User: The target is a DUF427 domain-containing protein from Aureimonas.

Target sequence: MTMSQSEQSVRVERAVGSVVVKHHDAVIAASKAALVVHGEREAPIYYLPRQDVYFEQMTAAELPGRGAPDDRSWFSVTASGGGLDHAAWVLRRPEGELAAVEGYVGFDPDKLSVMAD

Starting nanobody, numbered sequentially along the chain: QVQLVESGGGLVQAGGSLRLSCAASGFISEILLMAWYRQAPGKEREWVAAITGRNGITRYADSVKGRFTISRDNAKNTVYLQMNSLKPEDTAVYYCNVLAVTRSGRTYNYWGQGTQVTVSA

Backbone model:
Amino acid sequence: MTMSQSEQSVRVERAVGSVVVKHHDAVIAASKAALVVHGEREAPIYYLPRQDVYFEQMTAAELPGRGAPDDRSWFSVTASGGGLDHAAWVLRRPEGELAAVEGYVGFDPDKLSVMAD
Amino acid sequence: QVQLVESGGGLVQAGGSLRLSCAASGFISEILLMAWYRQAPGKEREWVAAITGRNGITRYADSVKGRFTISRDNAKNTVYLQMNSLKPEDTAVYYCNVLAVTRSGRTYNYWGQGTQVTVSA
Repeated sequence: MTMSQSEQSVRVERAVGSVVVKHHDAVIAASKAALVVHGEREAPIYYLPRQDVYFEQMTAAELPGRGAPDDRSWFSVTASGGGLDHAAWVLRRPEGELAAVEGYVGFDPDKLSVMAD
Repeated sequence: QVQLVESGGGLVQAGGSLRLSCAASGFISEILLMAWYRQAPGKEREWVAAITGRNGITRYADSVKGRFTISRDNAKNTVYLQMNSLKPEDTAVYYCNVLAVTRSGRTYNYWGQGTQVTVSA
């Protein structure tokens, strides 16, 4: 009998340099105080402080609500042609290692250009 | 105030090469990102290449990988785009874009006026 449980080991680190998030020619966010999360997804996920995010380039975009601790408040990008649904988020009640990104905005690297220096 | 001056555009035959330059002047505390964009007639402006300000990390659009090289000269606050193996579909106005921190500590997104690149068959 074999038992297999996939359990991700999440790590949060400070990004060593600046991180710039863009959609086409629009700057969505830029920070020298970003955090990087490993283990949440296969690719590293960058979280930027809210004050470094250009919220005028995005709009709140709810997905049906969930009760999980990692549930999210979603944003869609409206700048530069728009149409990037649910490309950014804030974790509603992050727990464990993810508590470090409370109040930060996460960005989907498959939908947005995320360049870490 | 920061100004961007592009140069190096022109007319070239398919298979040829051009080198674009963009010089940034004015008070700049730090450049975070430098990029090239292009816009063909009747089309949306599209990203071509980018280079980060400190460590020189580069990224390229799929359509130009292997043919174009972005680089910078830190002493001159200048970014370059070396364009080789040019194709008619590379015909566009090329724009320099710089994201920089100024003396105020604020981040500003600057654009050049553009330089025309025309690739003939």

All structures and binding outcomes here come from computation, and none from measurement.

What is the expected outcome of changing the binder's E to S at position 30 and G to D at position 105?

Model: Predicted binding is much impaired, with no reliable pose, so the starting design remains the current lead. Binder E30, in CDR1, forms a salt bridge with target K32 that a short, neutral serine cannot replace. G105, in CDR3, has no steady contact, though aspartate could restrict the loop. Either edit may be responsible.

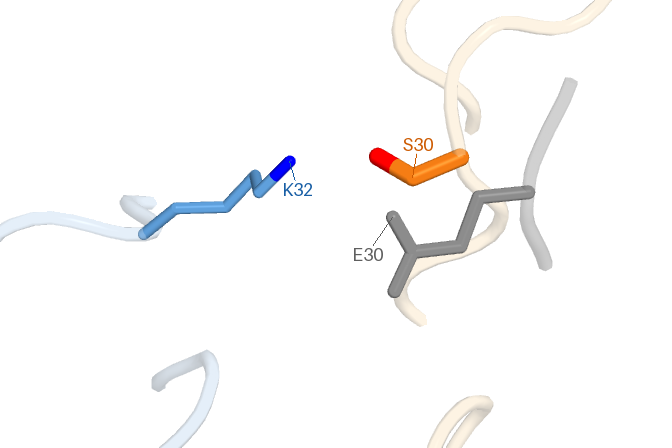
E to S at position 30 beside target K32, with the old side chain gray, the new one orange and target residues blue. Dashes in these pictures mark polar contacts in a single prediction; the text follows the consensus of the predictions, so the two can differ.

User: Could E to S at position 30, with I to T at position 57, boost binding?

Model: No, the pair is predicted to reduce binding sharply, again leaving no trustworthy pose. Binder I57, in CDR2, only grazes target M115, A116 and D117, and threonine is smaller and more polar. The lost bridge to target K32 is common to both mutants, making it a suspect, though neither isolates it.

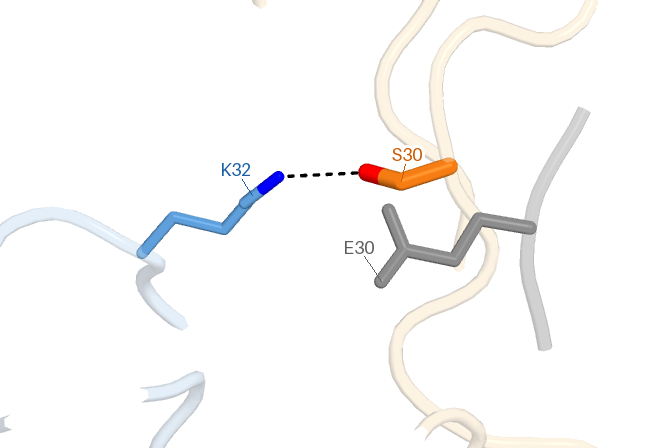
E to S at position 30, with target K32.

User: How would T to P at position 107 change engagement with the target?

Model: It strengthens predicted engagement, and this mutant becomes the current lead. In CDR3, T107 only brushes target Y54, whereas P107 hydrogen-bonds to it through the backbone. Binder R106 now packs against target Y54 and forms a salt bridge with target E56, while binder L32 meets target S18. Proline's rigid ring may hold the loop in a shape that suits this patch.

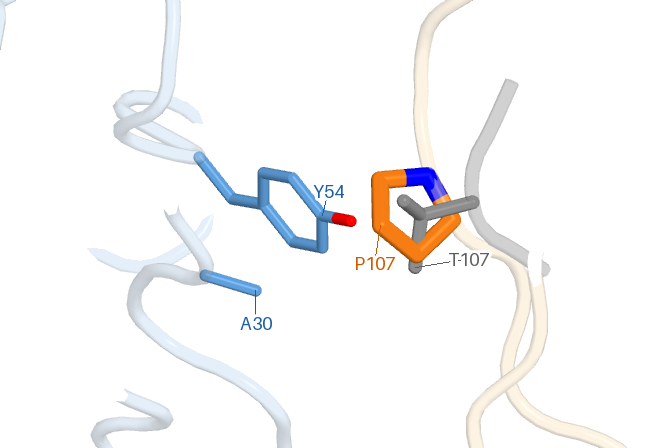
T to P at position 107, with target A30 and Y54.

User: Do G to D at position 53 and L to F at position 99 favour binding or disfavour it?

Model: They strongly disfavour it in the prediction, which finds no dependable pose. Binder G53, in CDR2, lies by target D117, so aspartate would bring like charges together. Binder L99, in CDR3, rests on target V20 and V27, where a ring may be too bulky. The two effects cannot be separated.

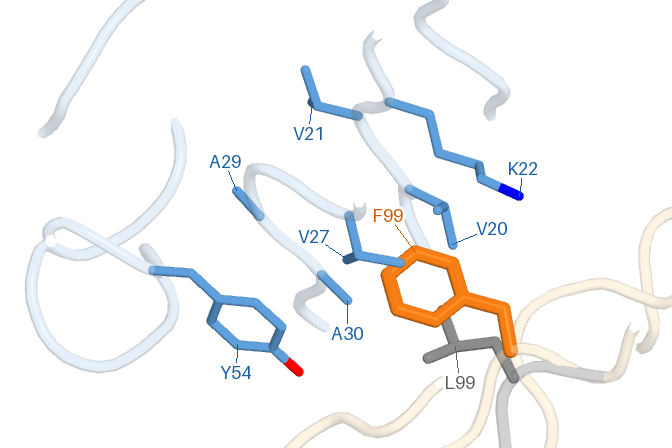
L to F at position 99, laid onto the earlier pose, with target V20, K22, V27 and neighbours.

User: Tell me what G to N at position 56 and N to K at position 109 do to affinity.

Model: They lower predicted affinity greatly, and the pose becomes uncertain. Binder G56, in CDR2, hardly contacts target D117. Binder N109, in CDR3, hydrogen-bonds to the backbone of target D25 and packs against target V27. Lysine might fit poorly or be repelled by nearby target K22, but the glycine edit could also contribute.

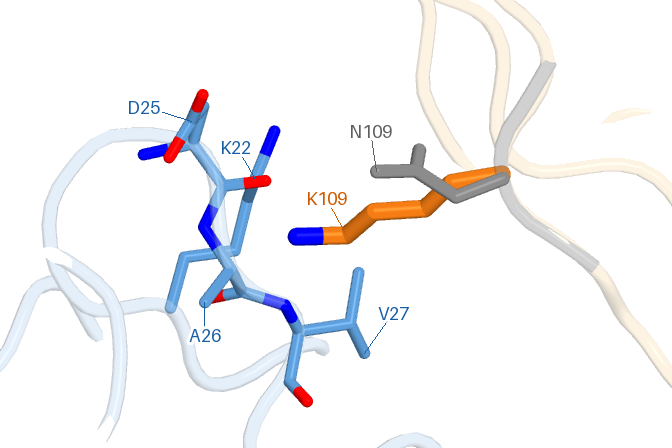
N to K at position 109, laid onto the earlier pose, with target K22, D25, A26 and V27.

User: What should I expect from R to A at position 59, relative to the current lead?

Model: Binding is expected to be far weaker, with no convincing pose. Binder R59, in CDR2, hydrogen-bonds to the backbone of target V114 and lies against target M115. Alanine has neither the reach nor the donor groups, so this lone edit suggests that arginine anchors the binder to that strand.

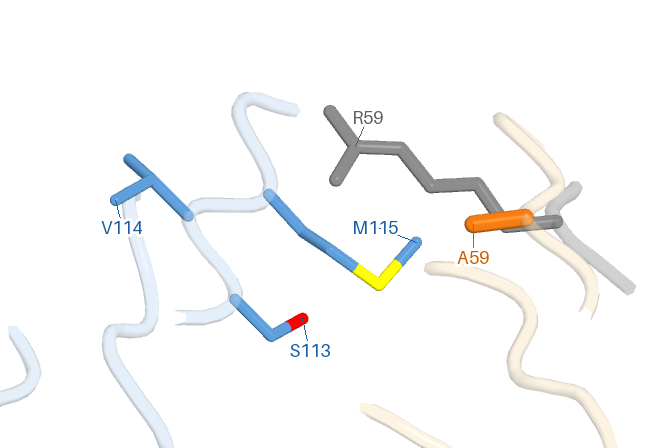
R to A at position 59, with target S113, V114 and M115.

User: Could L to W at position 32 and N to Y at position 97 improve binding?

Model: No, they are predicted to cut binding severely, and no clear pose emerges. Binder L32, in CDR1, packs against target S18 and V20, while binder N97, in CDR3, hydrogen-bonds to target K22. Either large aromatic replacement could crowd the interface.

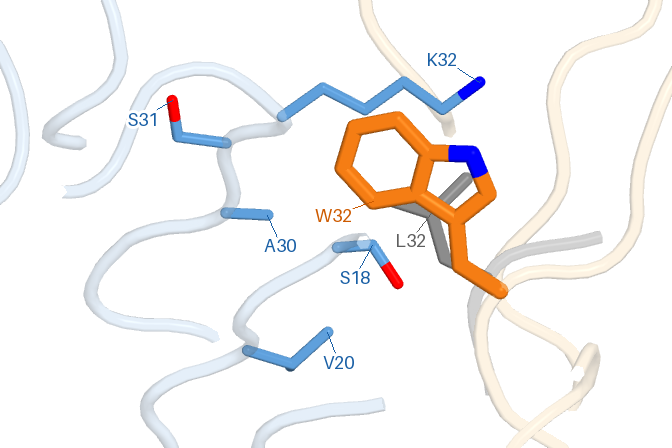
L to W at position 32, with target S18, V20, A30, S31 and K32.

User: How would I to L at position 57 affect engagement?

Model: It weakens predicted engagement greatly, leaving the binder without a reliable placement. I57 has only glancing contact with target M115, A116 and D117, so the contacts do not explain this. Isoleucine's branching near the backbone may support CDR2's shape, although the earlier threonine shares that branching and cannot be judged alone.

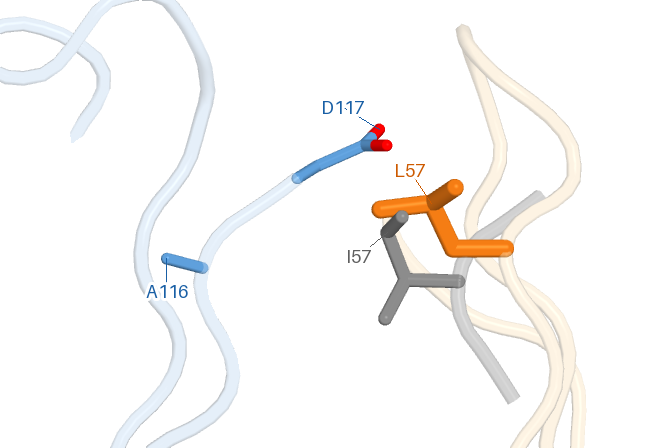
I to L at position 57, with target A116 and D117.

User: Does N to D at position 109 favour binding or disfavour it?

Model: It favours predicted binding, and the edit joins P107 in the current lead. Binder D109 still packs against target V27 but loses the hydrogen bond to target D25's backbone. Meanwhile, binder R106 gains one to the backbone of target V53. The benefit may therefore come indirectly, from how CDR3 settles.

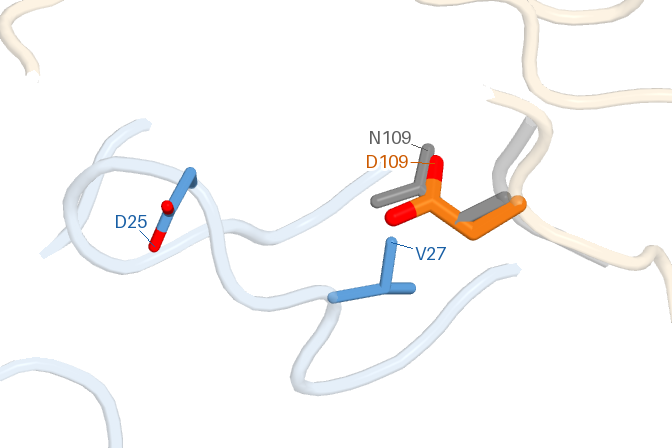
N to D at position 109, with target D25 and V27.

User: What do R to L at position 59 and R to T at position 106 do to affinity?

Model: Expected affinity drops steeply, with no credible pose. Leucine cannot make binder R59's hydrogen bond to target V114. Threonine lacks the length and charge with which binder R106 engages target V53, Y54 and E56. The earlier alanine mutant makes position 59 a plausible cause, but both edits may matter.

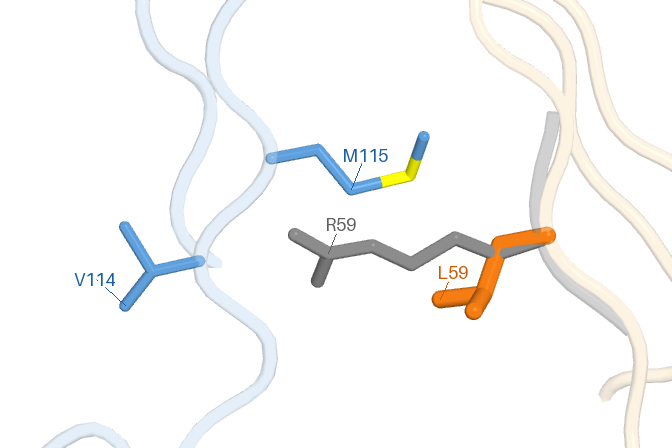
R to L at position 59, laid onto the earlier pose, with target V114 and M115.

User: What is the expected outcome of L to I at position 99?

Model: Predicted binding is comparable, so the current lead keeps leucine. Binder I99 retains the packing on target V20 and V27 and adds target K22. Binder L32 also meets target K32, and binder P107 meets target A30. Either aliphatic shape seems to fit, and the extra contacts bring no clear gain.

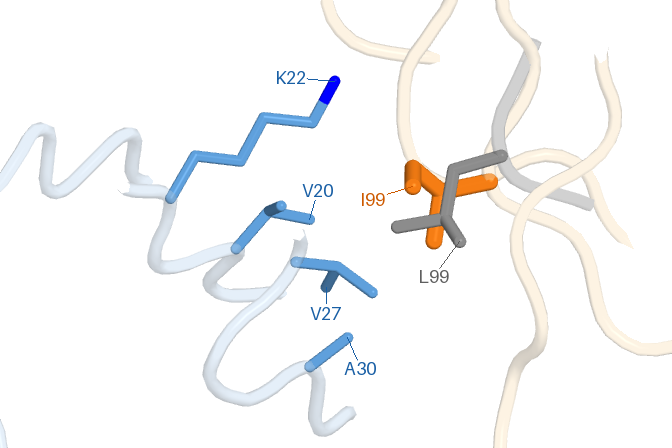
L to I at position 99, with target V20, K22, V27 and A30.

User: Could L to I at position 99, together with Y to G at position 108, boost binding?

Model: Yes, the pair is predicted to boost binding greatly, and both edits enter the current lead. Binder I99 again packs against target V20, K22 and V27. In CDR3, Y108 has no steady contact, and G108 just skims target Y54. Binder L32 gains packing on target A30 and K32, and binder R106 on target D52. Since isoleucine alone changes little, glycine appears decisive, at least alongside I99, perhaps by letting the loop bend closer.

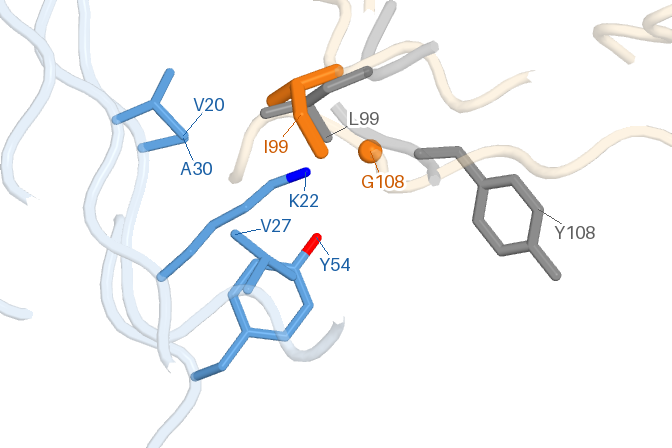
L to I at position 99 and Y to G at position 108, with target V20, K22, V27, A30 and Y54.

User: How would G to D at position 56 change engagement?

Model: It leaves predicted engagement about the same and is not carried forward. Either residue makes only marginal contact with target D117, though binder N55 loses its packing there. The new charge may point away from the target.

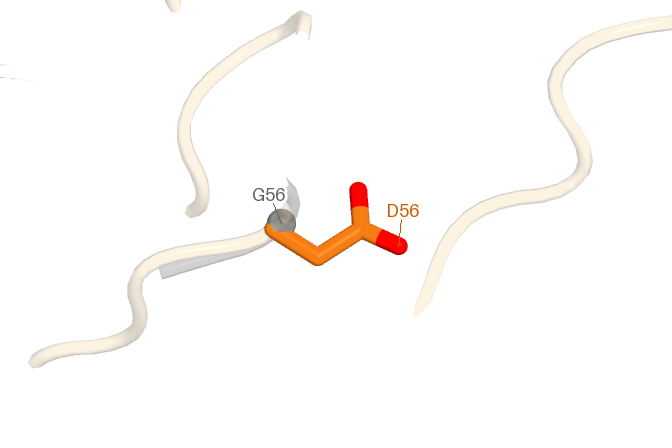
G to D at position 56, with no target residue close enough to draw.

User: Does A to G at position 35 favour binding or disfavour it?

Model: Neither, the prediction suggests, and alanine stays. Binder A35, in CDR1, lightly touches target K22, while glycine has no steady contact. Binder Y37 loses its hydrogen bond to target H24's backbone, and binder I99 its packing on target K22, so these contacts seem dispensable here.

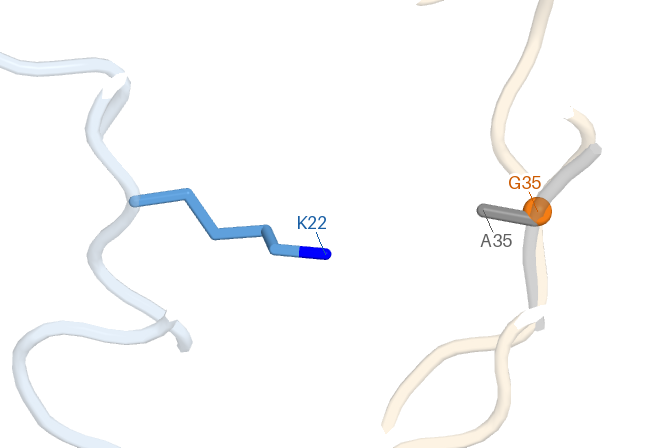
A to G at position 35, with target K22.

User: Tell me what L to V at position 33 and R to D at position 106 do to affinity.

Model: They lower predicted affinity by a large margin. In CDR1, L33 spans target V20 and M115, but the shorter valine reaches only V20. Binder D106 loses arginine's contacts with target D52, V53, Y54 and E56, and its charge would oppose that acidic patch. Binder L32 shifts from target A30 to V20, and binder N55 and I99 lose some packing. Both edits could contribute.

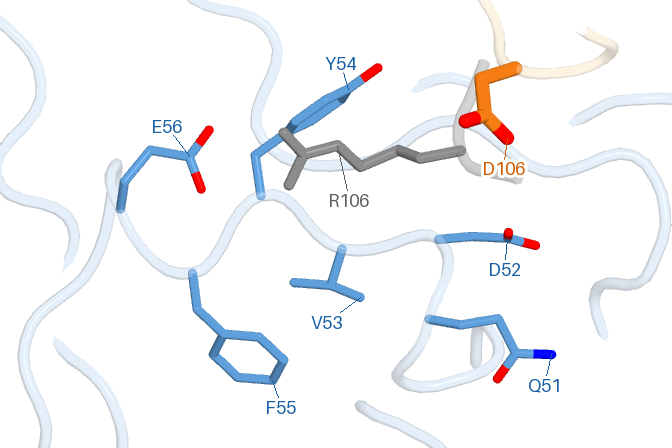
R to D at position 106, with target Q51 through E56.

User: What should I expect from T to D at position 52 and G to V at position 108?

Model: Modelled binding is much impaired, with no dependable pose. Binder T52, in CDR2, packs against and hydrogen-bonds to target D117, which would tend to repel aspartate. Valine removes the flexibility of binder G108 beside target Y54. Neither edit can be singled out.

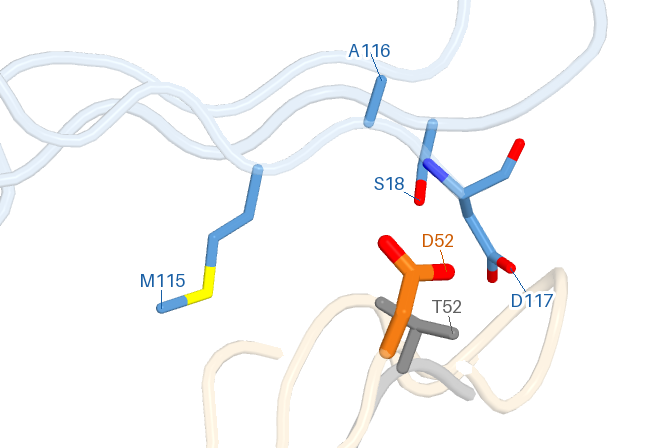
T to D at position 52, laid onto the earlier pose, with target S18, M115, A116 and D117.

User: Could R to S at position 106 strengthen binding?

Model: No, it is predicted to reduce binding. Serine only grazes target Q51 and D52, giving up the salt bridge to target E56, the hydrogen bond to V53's backbone and the packing on D52 and Y54. This lone edit suggests the patch prefers a long, positive side chain, consistent with the threonine and aspartate mutants.

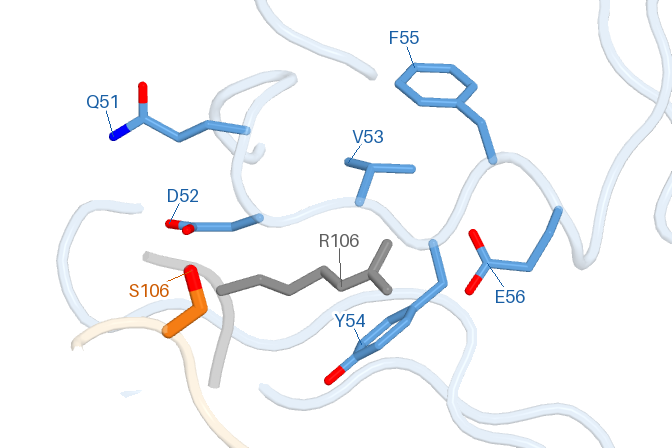
R to S at position 106, with target Q51 through E56.

User: How would L to F at position 33 change engagement?

Model: Predicted engagement stays roughly level, so leucine is kept. Binder F33 still covers target V20 and M115 and also reaches K22. However, binder L32 loses target A30 and binder I99 loses target V20, so the ring may simply trade some packing for other packing.

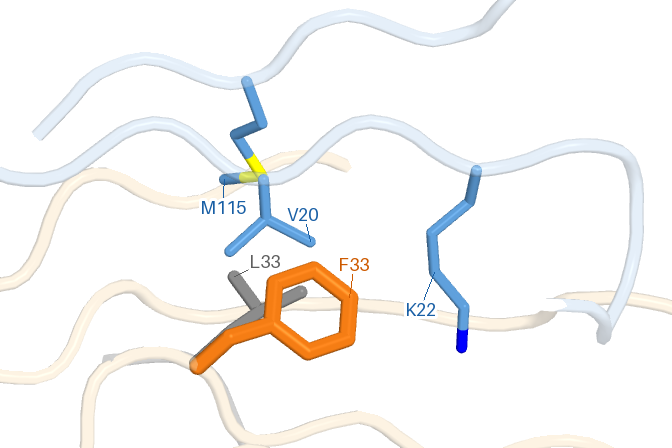
L to F at position 33, with target V20, K22 and M115.

User: Which design comes out best, and what does this target want from a binder?

Model: The best carries L to I at position 99, T to P at position 107, Y to G at position 108 and N to D at position 109, all in CDR3. It has a confidently modelled interface and is predicted to bind far better than the start.

Final sequence: QVQLVESGGGLVQAGGSLRLSCAASGFISEILLMAWYRQAPGKEREWVAAITGRNGITRYADSVKGRFTISRDNAKNTVYLQMNSLKPEDTAVYYCNVIAVTRSGRPGDYWGQGTQVTVSA

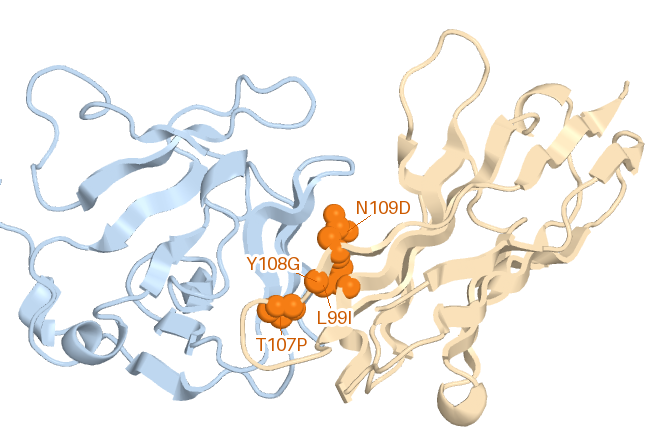
The final complex, with the target pale blue, the binder pale orange and side chains that differ from the start as orange spheres.

The predictions favour arginine at binder position 106, against the target's acidic D52 to E56 stretch, followed by proline, glycine and aspartate, which seem to shape the loop. They also favour keeping binder R59 against target V114 and M115, and isoleucine at binder position 57.

Target V20, V27 and M115 suit hydrophobic side chains: leucine or isoleucine at binder position 99, and leucine or phenylalanine at 33. Around them, the modelled interface pairs binder E30 with target K32, binder Y37 and N97 with target K22, framework R45 with target D25, and binder T52 through N55 with target D117, though no mutant tests these alone.

The clearest things to avoid are shortening either arginine at 59 or 106 and placing leucine at 57. Paired edits also hint against losing the charge at binder position 30, acids at 52, 53 or 106, lysine at 109, valine at 108, and aromatic bulk at 32, 97 or 99.